The target is a murein transglycosylase from Nitrospirota.

Target sequence: MNKVLSIIIGVTLFSSPLFANEDPFCFSEGGAKYDIDPMLLQVISKVESNHNNEALNYNSNGTFDFCHMQINSGNYRSLGHEKWMSIADPCKCTKVGAEILKKCIEKHGYVWEAVGCYNAVSKGKRIKYAWKVFNELKRTYAAQNK

Starting binder sequence: QENLFNLLKDAFLSMPFTFNSKELKKDFKLFKTIFKSVIDELKKSNGSHHHHHHSDDDDDDDDDEILDMFEEFLNE

A model of the two together, with the target as the first chain:
């Protein structure tokens, strides 16, 4: 009796994530807040850092990119100190990344150029980035439909 | 030839997001067909004569990479 109940409780504790809020990256919440599909945020994070919230990359212009969404330190001035420091938290990193992407969407529309705008200014670099995200999205859906 | 490639680039950038898996598969198949037609036409021009000189700016380097990425997509 007690051993069967203990096994059920143990399985429930491990199996709960499907219905619990087990998204420490808050892709669903960040997407809802900025009217962006959460899958796009997941795929951008995959492309930028492979979902590594400790990713840190230095740029030649003296800036750096940090967290799983690779938020550029040039955003410090517009974000402010408290919001910038908060991106060490993966959920806040997602929300700041979604806010930046939303500004690109407001400029270009809900089109792939807005995705390129997240990463780059020049058209050629925007196409390369957007294409990487597009293909990662394709791979994600192919894996889900196997 | 470059006009056709520029049209393909602009068509991609102007494509709306889609996250419905059925629509996404349809979009991938459509773009694969269009990209193949464009790439085949570009190869036909290159096969005719390839003494064409490219500009040395950053956009030309990006175009070569973009073309390679499109060709990889056709083979997936």
């Amino acid at each position: 009796m007690n051993k069967v109940l203990s096994i059920i409780i143990g399985v429930t504790l491990f199996s709960s994530p499907l219905f619990a809020n087990e998204d420490p990256f808050c892709f669903s919440e960040g997407g809802a807040k900025y009217d962006i599909d959460p899958m796009l945020l997941q795929v951008i994070s995959k492309v930028e850092s492979n979902h590594n919230n400790e990713a840190l990359n230095y740029n030649s212009n003296g800036t750096f990119d940090f967290c799983h969404m690779q938020i550029n330190s040039g955003n410090y001035r517009s974000l402010g100190h408290e919001k910038w420091m908060s991106i060490a938290d993966p959920c806040k990193c997602t929300k700041v990344g979604a806010e930046i992407l939303k500004k690109c969407i407001e400029k270009h529309g809900y089109v792939w150029e807005a995705v390129g705008c997240y990463n780059a200014v020049s058209k050629g670099k925007r196409i390369k980035y957007a294409w990487k995200v597009f293909n990662e999205l394709k791979r994600t859906y192919a894996a889900q439909n196997k | 030839q470059e006009n056709l490639f520029n049209l393909l680039k602009d068509a991609f950038l102007s494509m709306p997001f889609t996250f419905n898996s059925k629509e996404l598969k349809k979009d991938f198949k459509l773009f694969k067909t269009i990209f193949k037609s464009v790439i085949d036409e570009l190869k036909k021009s290159n096969g005719s004569h390839h003494h064409h000189h490219h500009s040395d700016d950053d956009d030309d380097d990006d175009d070569d990479e973009i073309l390679d990425m499109f060709e990889e997509f056709l083979n997936e």

All structures and binding effects described here are computed predictions, and none has been measured.

## Step 1: D10E, L13H and F28H

Together, D10E, L13H and F28H produce a large predicted loss against the starting design, which remains the incumbent. In the binder's first helix, Asp10 originally forms a salt bridge with target Lys123, while Leu13 rests against target Glu113, Lys123 and Ile127. Binder Phe28, in the second helix, lies on target Phe134 and Lys138. The variant cannot be placed reliably on the target, and no single mutation can be blamed.

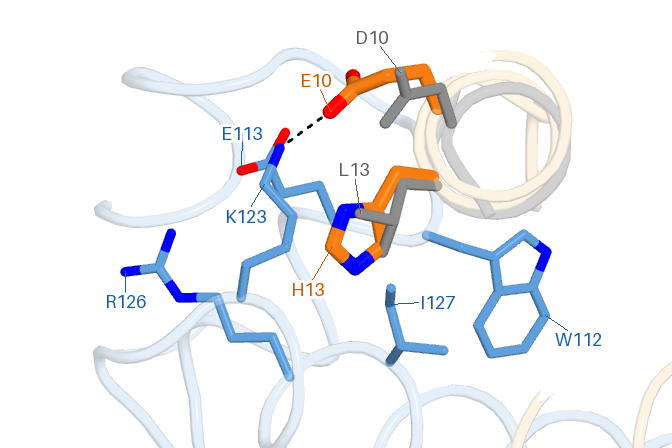
L13H and D10E near target Trp112, Glu113, Lys123 and Ile127, with old side chains gray, new ones orange and target residues blue. Only one of the repeated predictions is pictured each time, with dashes for its possible hydrogen bonds; the text counts only contacts that most of the models share.

## Step 2: K25N

K25N leaves predicted affinity essentially unchanged and is not retained. Binder Lys25, in the second helix, only grazes target Asn145, and asparagine makes similarly faint contact with target Lys138. Binder Phe73 also loses its packing against target Phe134 and Lys138, at no evident cost. Position 25 appears peripheral.

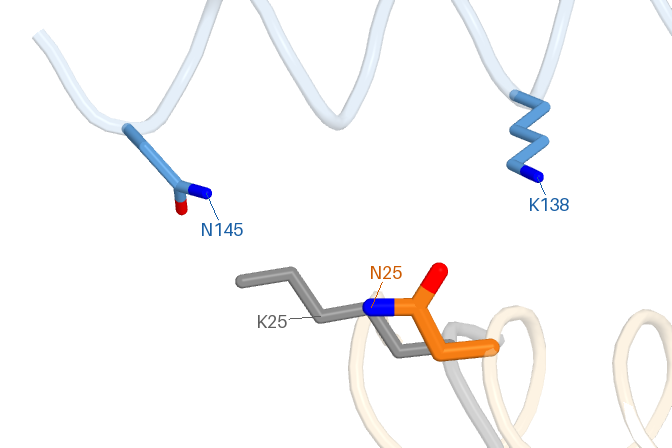
K25N beside target Lys138 and Asn145.

## Step 3: S21Q

With S21Q, predicted affinity holds level, so the incumbent stands. Binder Ser21, in the second helix, sits against target Tyr141. The longer glutamine preserves this contact and reaches target Asn145 with a hydrogen bond. That bond may bring little because it must compete with hydrogen bonds to water.

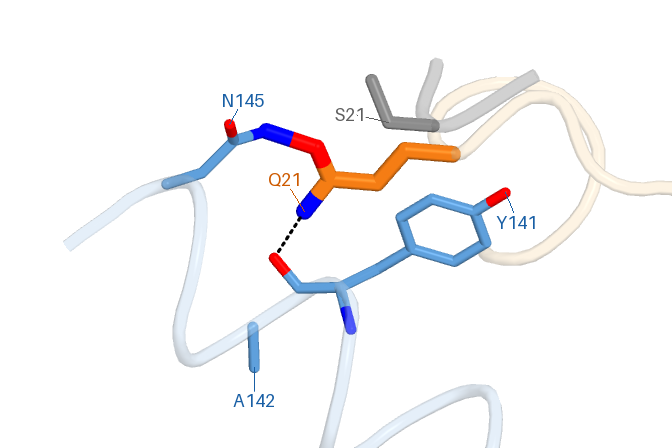
S21Q with target Tyr141, Ala142 and Asn145.

## Step 4: M15Y

M15Y yields a predicted gain and becomes the incumbent. Binder Met15, in the loop after the first helix, shares a backbone hydrogen bond with target Trp112 and leans on both that residue and target Phe134. Tyrosine keeps the Trp112 interactions but gives up Phe134, while binder Phe19 gains contact with target Met39. The stiffer aromatic side chain may seat the loop better, although the contacts offer no clear explanation.

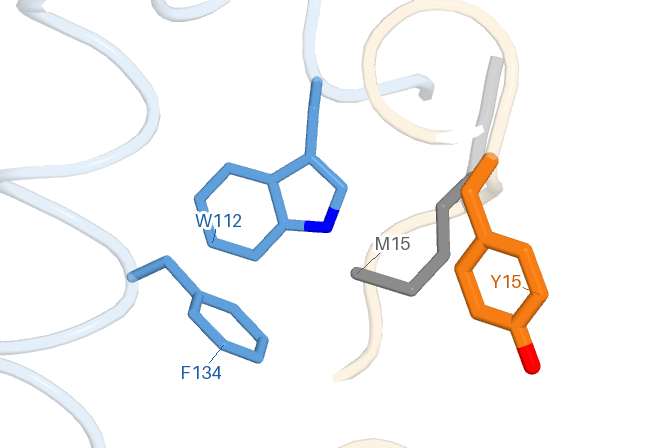
M15Y next to target Trp112 and Phe134.

## Step 5: Y15L, F17A and F19P

Predicted affinity decreases when Y15L, F17A and F19P are combined, and the variant is discarded. All three lie in the same binder loop. Leu15 keeps the backbone bond to target Trp112 but no longer packs against it. Ala17 cannot reach target Leu40, Ile105 or Val115 as phenylalanine does. Pro19 loses target Met39 and Leu40, along with the backbone hydrogen bond to target Tyr141. Removing three aromatic rings probably leaves this largely hydrophobic surface poorly covered, but the individual effects cannot be separated.

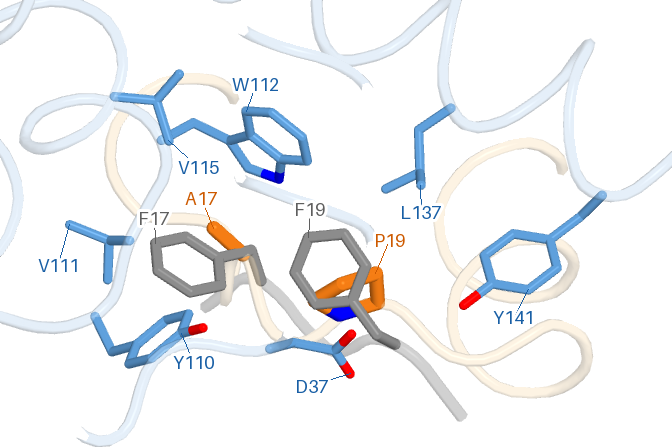
F17A and F19P among target Asp37, Tyr110, Trp112, Val115, Leu137 and Tyr141.

## Step 6: F17A, S21K and F70W

The combination of F17A, S21K and F70W brings a predicted gain, and all three are carried forward. Binder Ala17 again gives up target Leu40, Ile105 and Val115 while keeping its backbone bond to target Tyr110, and binder Phe19 now also meets target Trp112. Binder Lys21 stays against target Tyr141 and adds a hydrogen bond to target Asn145. In the binder's third helix, Trp70 offers target Trp131 a broader ring than phenylalanine does, although neighbouring Met69 loses its backbone bond to that residue. No one mutation can be credited, but a ring at position 17 is evidently dispensable in this setting.

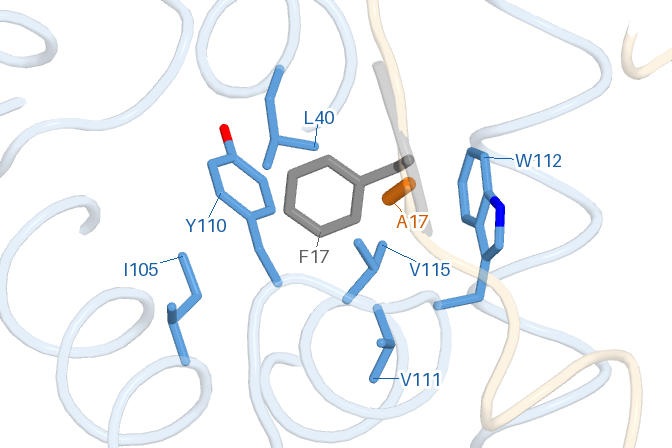
F17A with target Leu40, Ile105, Tyr110, Val111, Trp112 and Val115.

## Step 7: F12T, D27I and F31W

A large predicted loss follows from F12T, D27I and F31W, which are dropped. Binder Phe12, in the first helix, nestles among target Trp112, Ile127, Ala130 and Trp131, whereas the small, polar threonine scarcely reaches Trp112. In the binder's second helix, Ile27 makes closer contact with target Phe134 than aspartate does, and Trp31 keeps Phe134 but loses target Trp131. Vacating the hydrophobic site around position 12 is a plausible cause, though that mutation is not tested alone.

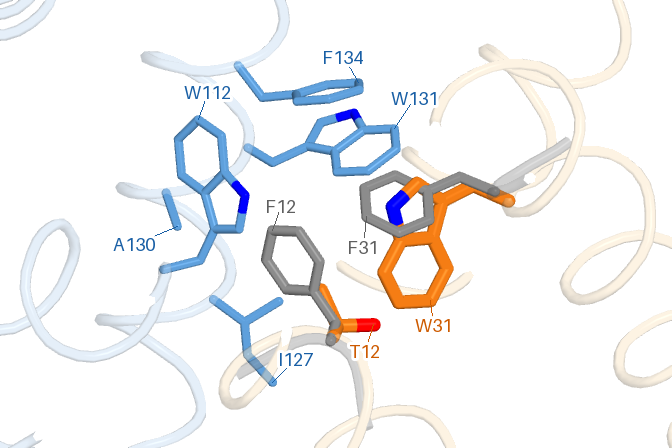
F12T and F31W against target Trp112, Ile127, Ala130, Trp131 and Phe134.

## Step 8: L13A

L13A alone sharply decreases predicted affinity, leaving the incumbent in place. Binder Leu13 forms backbone hydrogen bonds with target Trp112 and Glu113, and its side chain fits against target Glu113, Lys123 and Ile127. With alanine, no dependable binding arrangement emerges. Since alanine could make the same backbone bonds, the nonpolar bulk of leucine is probably what holds this end of the helix in position.

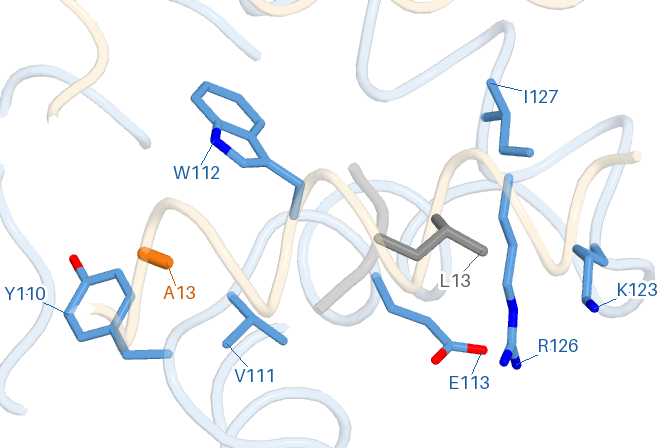
L13A, overlaid on the earlier design's pose, with target Trp112, Glu113, Lys123 and Ile127.

## Step 9: D62G

The mutation D62G incurs a predicted loss and is rejected. Binder Asp62, in the third helix, lies against target Gly124 and Lys128 and forms salt bridges with target Lys125 and Lys128. Glycine retains only a trace of contact with Lys128. Elsewhere, binder Glu76 gains a salt bridge to target Arg139, while binder Phe19 loses its bond to target Tyr141. The loss likely reflects the missing negative charge beside the lysines, and glycine may also loosen the helix.

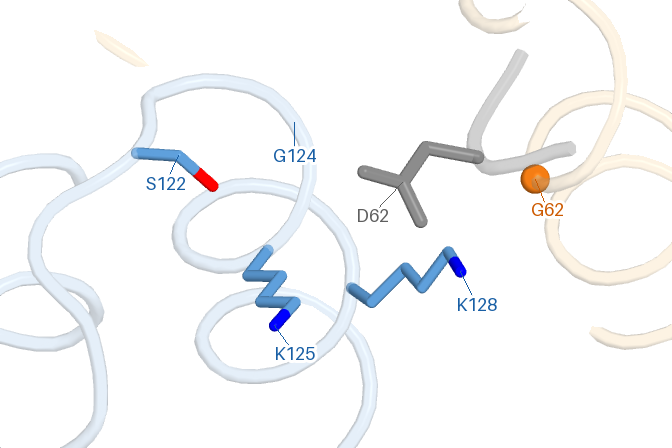
D62G near target Gly124, Lys125 and Lys128.

## Step 10: P16A, F19W and L24S

Introducing P16A, F19W and L24S causes a large predicted loss, so none is kept. In the incumbent's loop, Pro16 merely brushes the target, while Phe19 fits among target Asp37, Leu40, Tyr110, Trp112 and Leu137. Binder Leu24, in the second helix, covers target Phe134, Leu137 and Tyr141. The variant's placement is too uncertain to interpret. A more flexible loop, an oversized ring and a polar serine facing hydrophobic residues could each contribute.

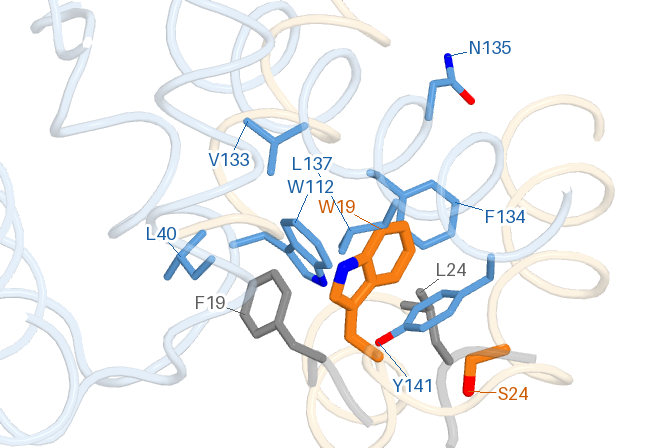
F19W and L24S, overlaid on the earlier design's pose, with target Leu40, Trp112, Phe134, Leu137 and Tyr141.

## Step 11: L13I

L13I has no appreciable effect on predicted affinity, and leucine stays. Binder Ile13 preserves the backbone bonds to target Trp112 and Glu113 and the packing against target Glu113 and Ile127, while trading target Lys123 for Trp112 and Arg126. Unlike alanine, an aliphatic side chain of leucine's size seems to fill this site adequately.

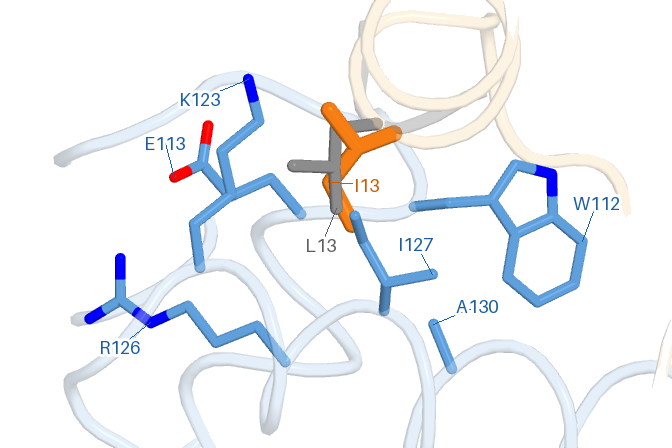
L13I amid target Trp112, Glu113, Lys123, Arg126 and Ile127.

## Step 12: L24F

Predicted affinity increases with L24F, which gives a new incumbent. Like leucine, binder Phe24 contacts target Phe134, Leu137 and Tyr141, but it also extends to target Lys138. Nearby, binder Phe19 picks up target Val133, and binder Lys21 gains a backbone hydrogen bond to Tyr141. The larger ring probably covers this aromatic and aliphatic face of the target helix more completely.

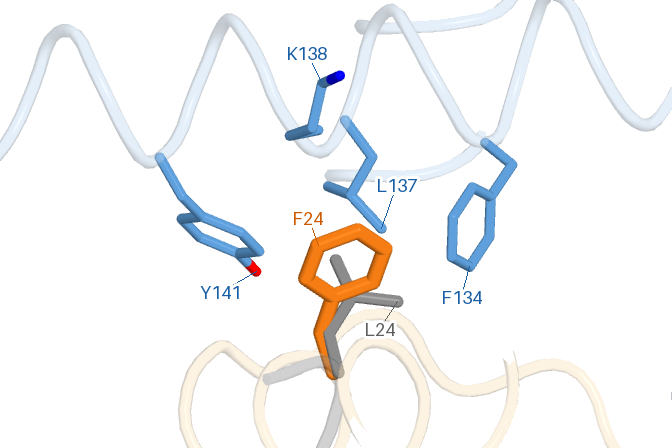
L24F against target Phe134, Leu137, Lys138 and Tyr141.

## Step 13: L13Y

For L13Y the result is a large predicted loss, and the incumbent is retained. Binder Tyr13 keeps the backbone bonds and adds a hydrogen bond to the backbone of target Ile127. However, it loses contact with target Lys123, whose salt bridge to binder Asp10 also disappears, and binder Phe19 parts from target Met39 and Val133. Isoleucine also leaves Lys123, without penalty, so the likelier cause is that the bulky ring disturbs the surrounding fit.

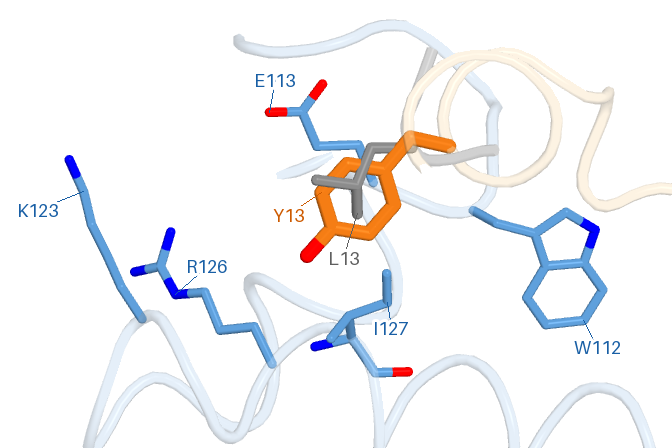
L13Y with target Trp112, Glu113, Lys123, Arg126 and Ile127.

## Step 14: I66L

I66L decreases predicted affinity and is set aside. Binder Ile66, in the third helix, fits against target Gly124, Ile127 and Lys128, of which leucine keeps only Ile127. Binder Phe12 also shifts from target Ile127 to Phe134, and the contacts newly made by binder Phe19 and Lys21 in step 12 vanish. Because the two side chains are isomers, the site appears sensitive to shape.

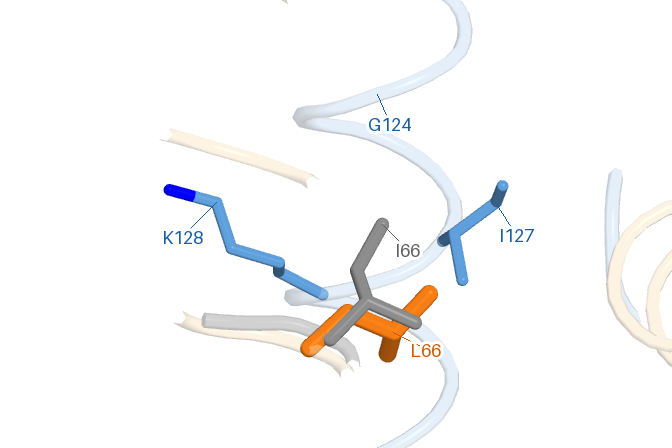
I66L facing target Gly124, Ile127 and Lys128.

## Step 15: I66V

At the same position, I66V gives a large predicted loss, so isoleucine remains. Binder Val66 keeps target Ile127 and Lys128 but misses Gly124, and the changes elsewhere match those with leucine. Both replacements suggest that isoleucine's reach toward Gly124 matters. The contacts do not explain why valine fares worse, although its smaller volume may leave a gap.

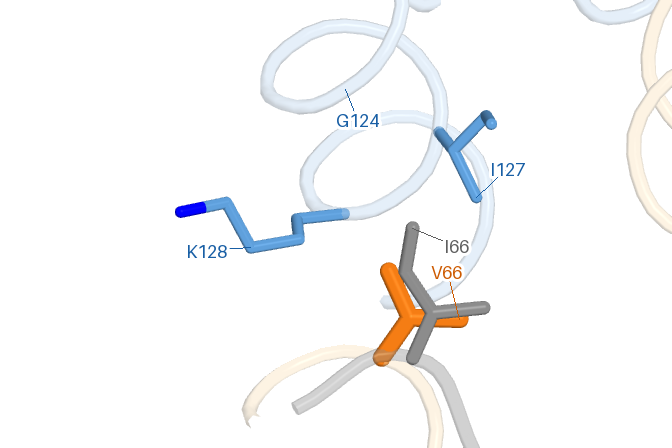
I66V alongside target Gly124, Ile127 and Lys128.

## Step 16: F28E

F28E produces a predicted gain and takes over as the incumbent. Binder Glu28 lies against target Phe134 and Lys138 just as phenylalanine does, while binder Phe19 loses contact with target Val133. The contacts alone do not account for the improvement. A negative charge near Lys138 may be favorable, although no salt bridge from Glu28 is modelled.

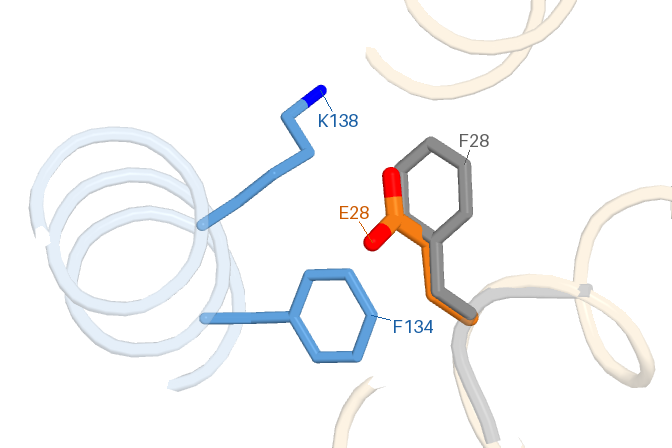
F28E beside target Phe134 and Lys138.

## Step 17: K21I

Predicted affinity decreases steeply with K21I, and the mutation is not adopted. Binder Lys21 lies along target Tyr141, bonds to it through the backbone and hydrogen-bonds to target Asn145. Isoleucine makes only glancing contact with either. Binder Phe19 also moves away from target Asp37, Met39 and Leu40 and onto Tyr141. Since serine and glutamine perform alike here in an earlier background, the Asn145 bond alone is an unlikely explanation. The branched, nonpolar side chain may instead unsettle the adjoining loop.

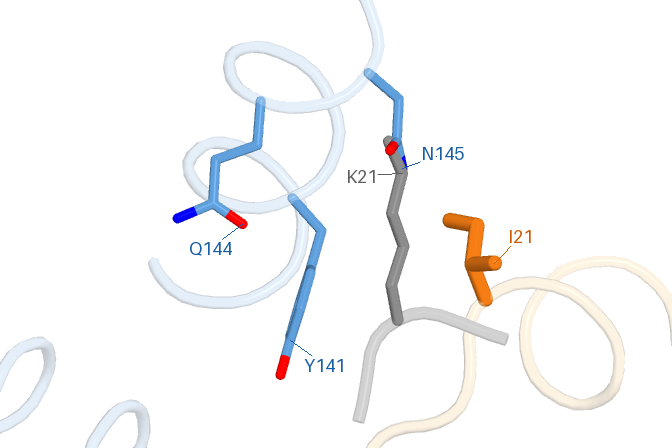
K21I near target Tyr141, Gln144 and Asn145.

## The resulting design

The best design is the incumbent from step 16, which carries M15Y, F17A, S21K, L24F, F28E and F70W. It shows a large predicted gain over the starting binder, and its interface is modelled with confidence.

Final binder sequence: QENLFNLLKDAFLSYPATFNKKEFKKDEKLFKTIFKSVIDELKKSNGSHHHHHHSDDDDDDDDDEILDMWEEFLNE

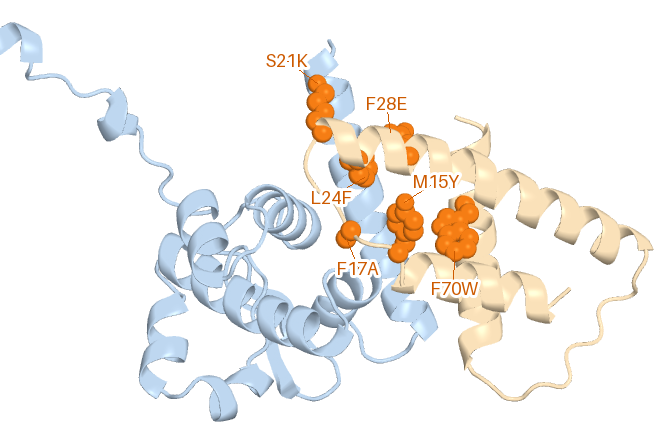
The final complex, with the target pale blue, the binder pale orange and side chains that differ from the start shown as orange spheres.

The predictions favor a binder that covers the target's hydrophobic surface from Trp112 and Ile127 through Trp131 and Phe134 to Leu137 and Tyr141, with closely fitted side chains. The clearest preferences on the binder are leucine or isoleucine at position 13, tyrosine at 15, phenylalanine at 24 and isoleucine at 66. Binder Phe12, Phe19 and Trp70 also serve this surface, although the evidence for them comes only from combined mutations. The binder loop bonds through its backbone to target Tyr110 and Trp112, and position 17 can be as small as alanine.

Around this core, the predictions favor acidic binder residues facing the target's lysines, notably Asp62 at Lys125 and Lys128, and Glu28 near Lys138. A polar residue such as lysine suits binder position 21, beside target Tyr141 and Asn145. The changes to avoid are alanine or tyrosine at 13, isoleucine at 21, glycine at 62, and leucine or valine at 66. An added hydrogen bond does not by itself secure a predicted gain, especially when it comes at the expense of fit.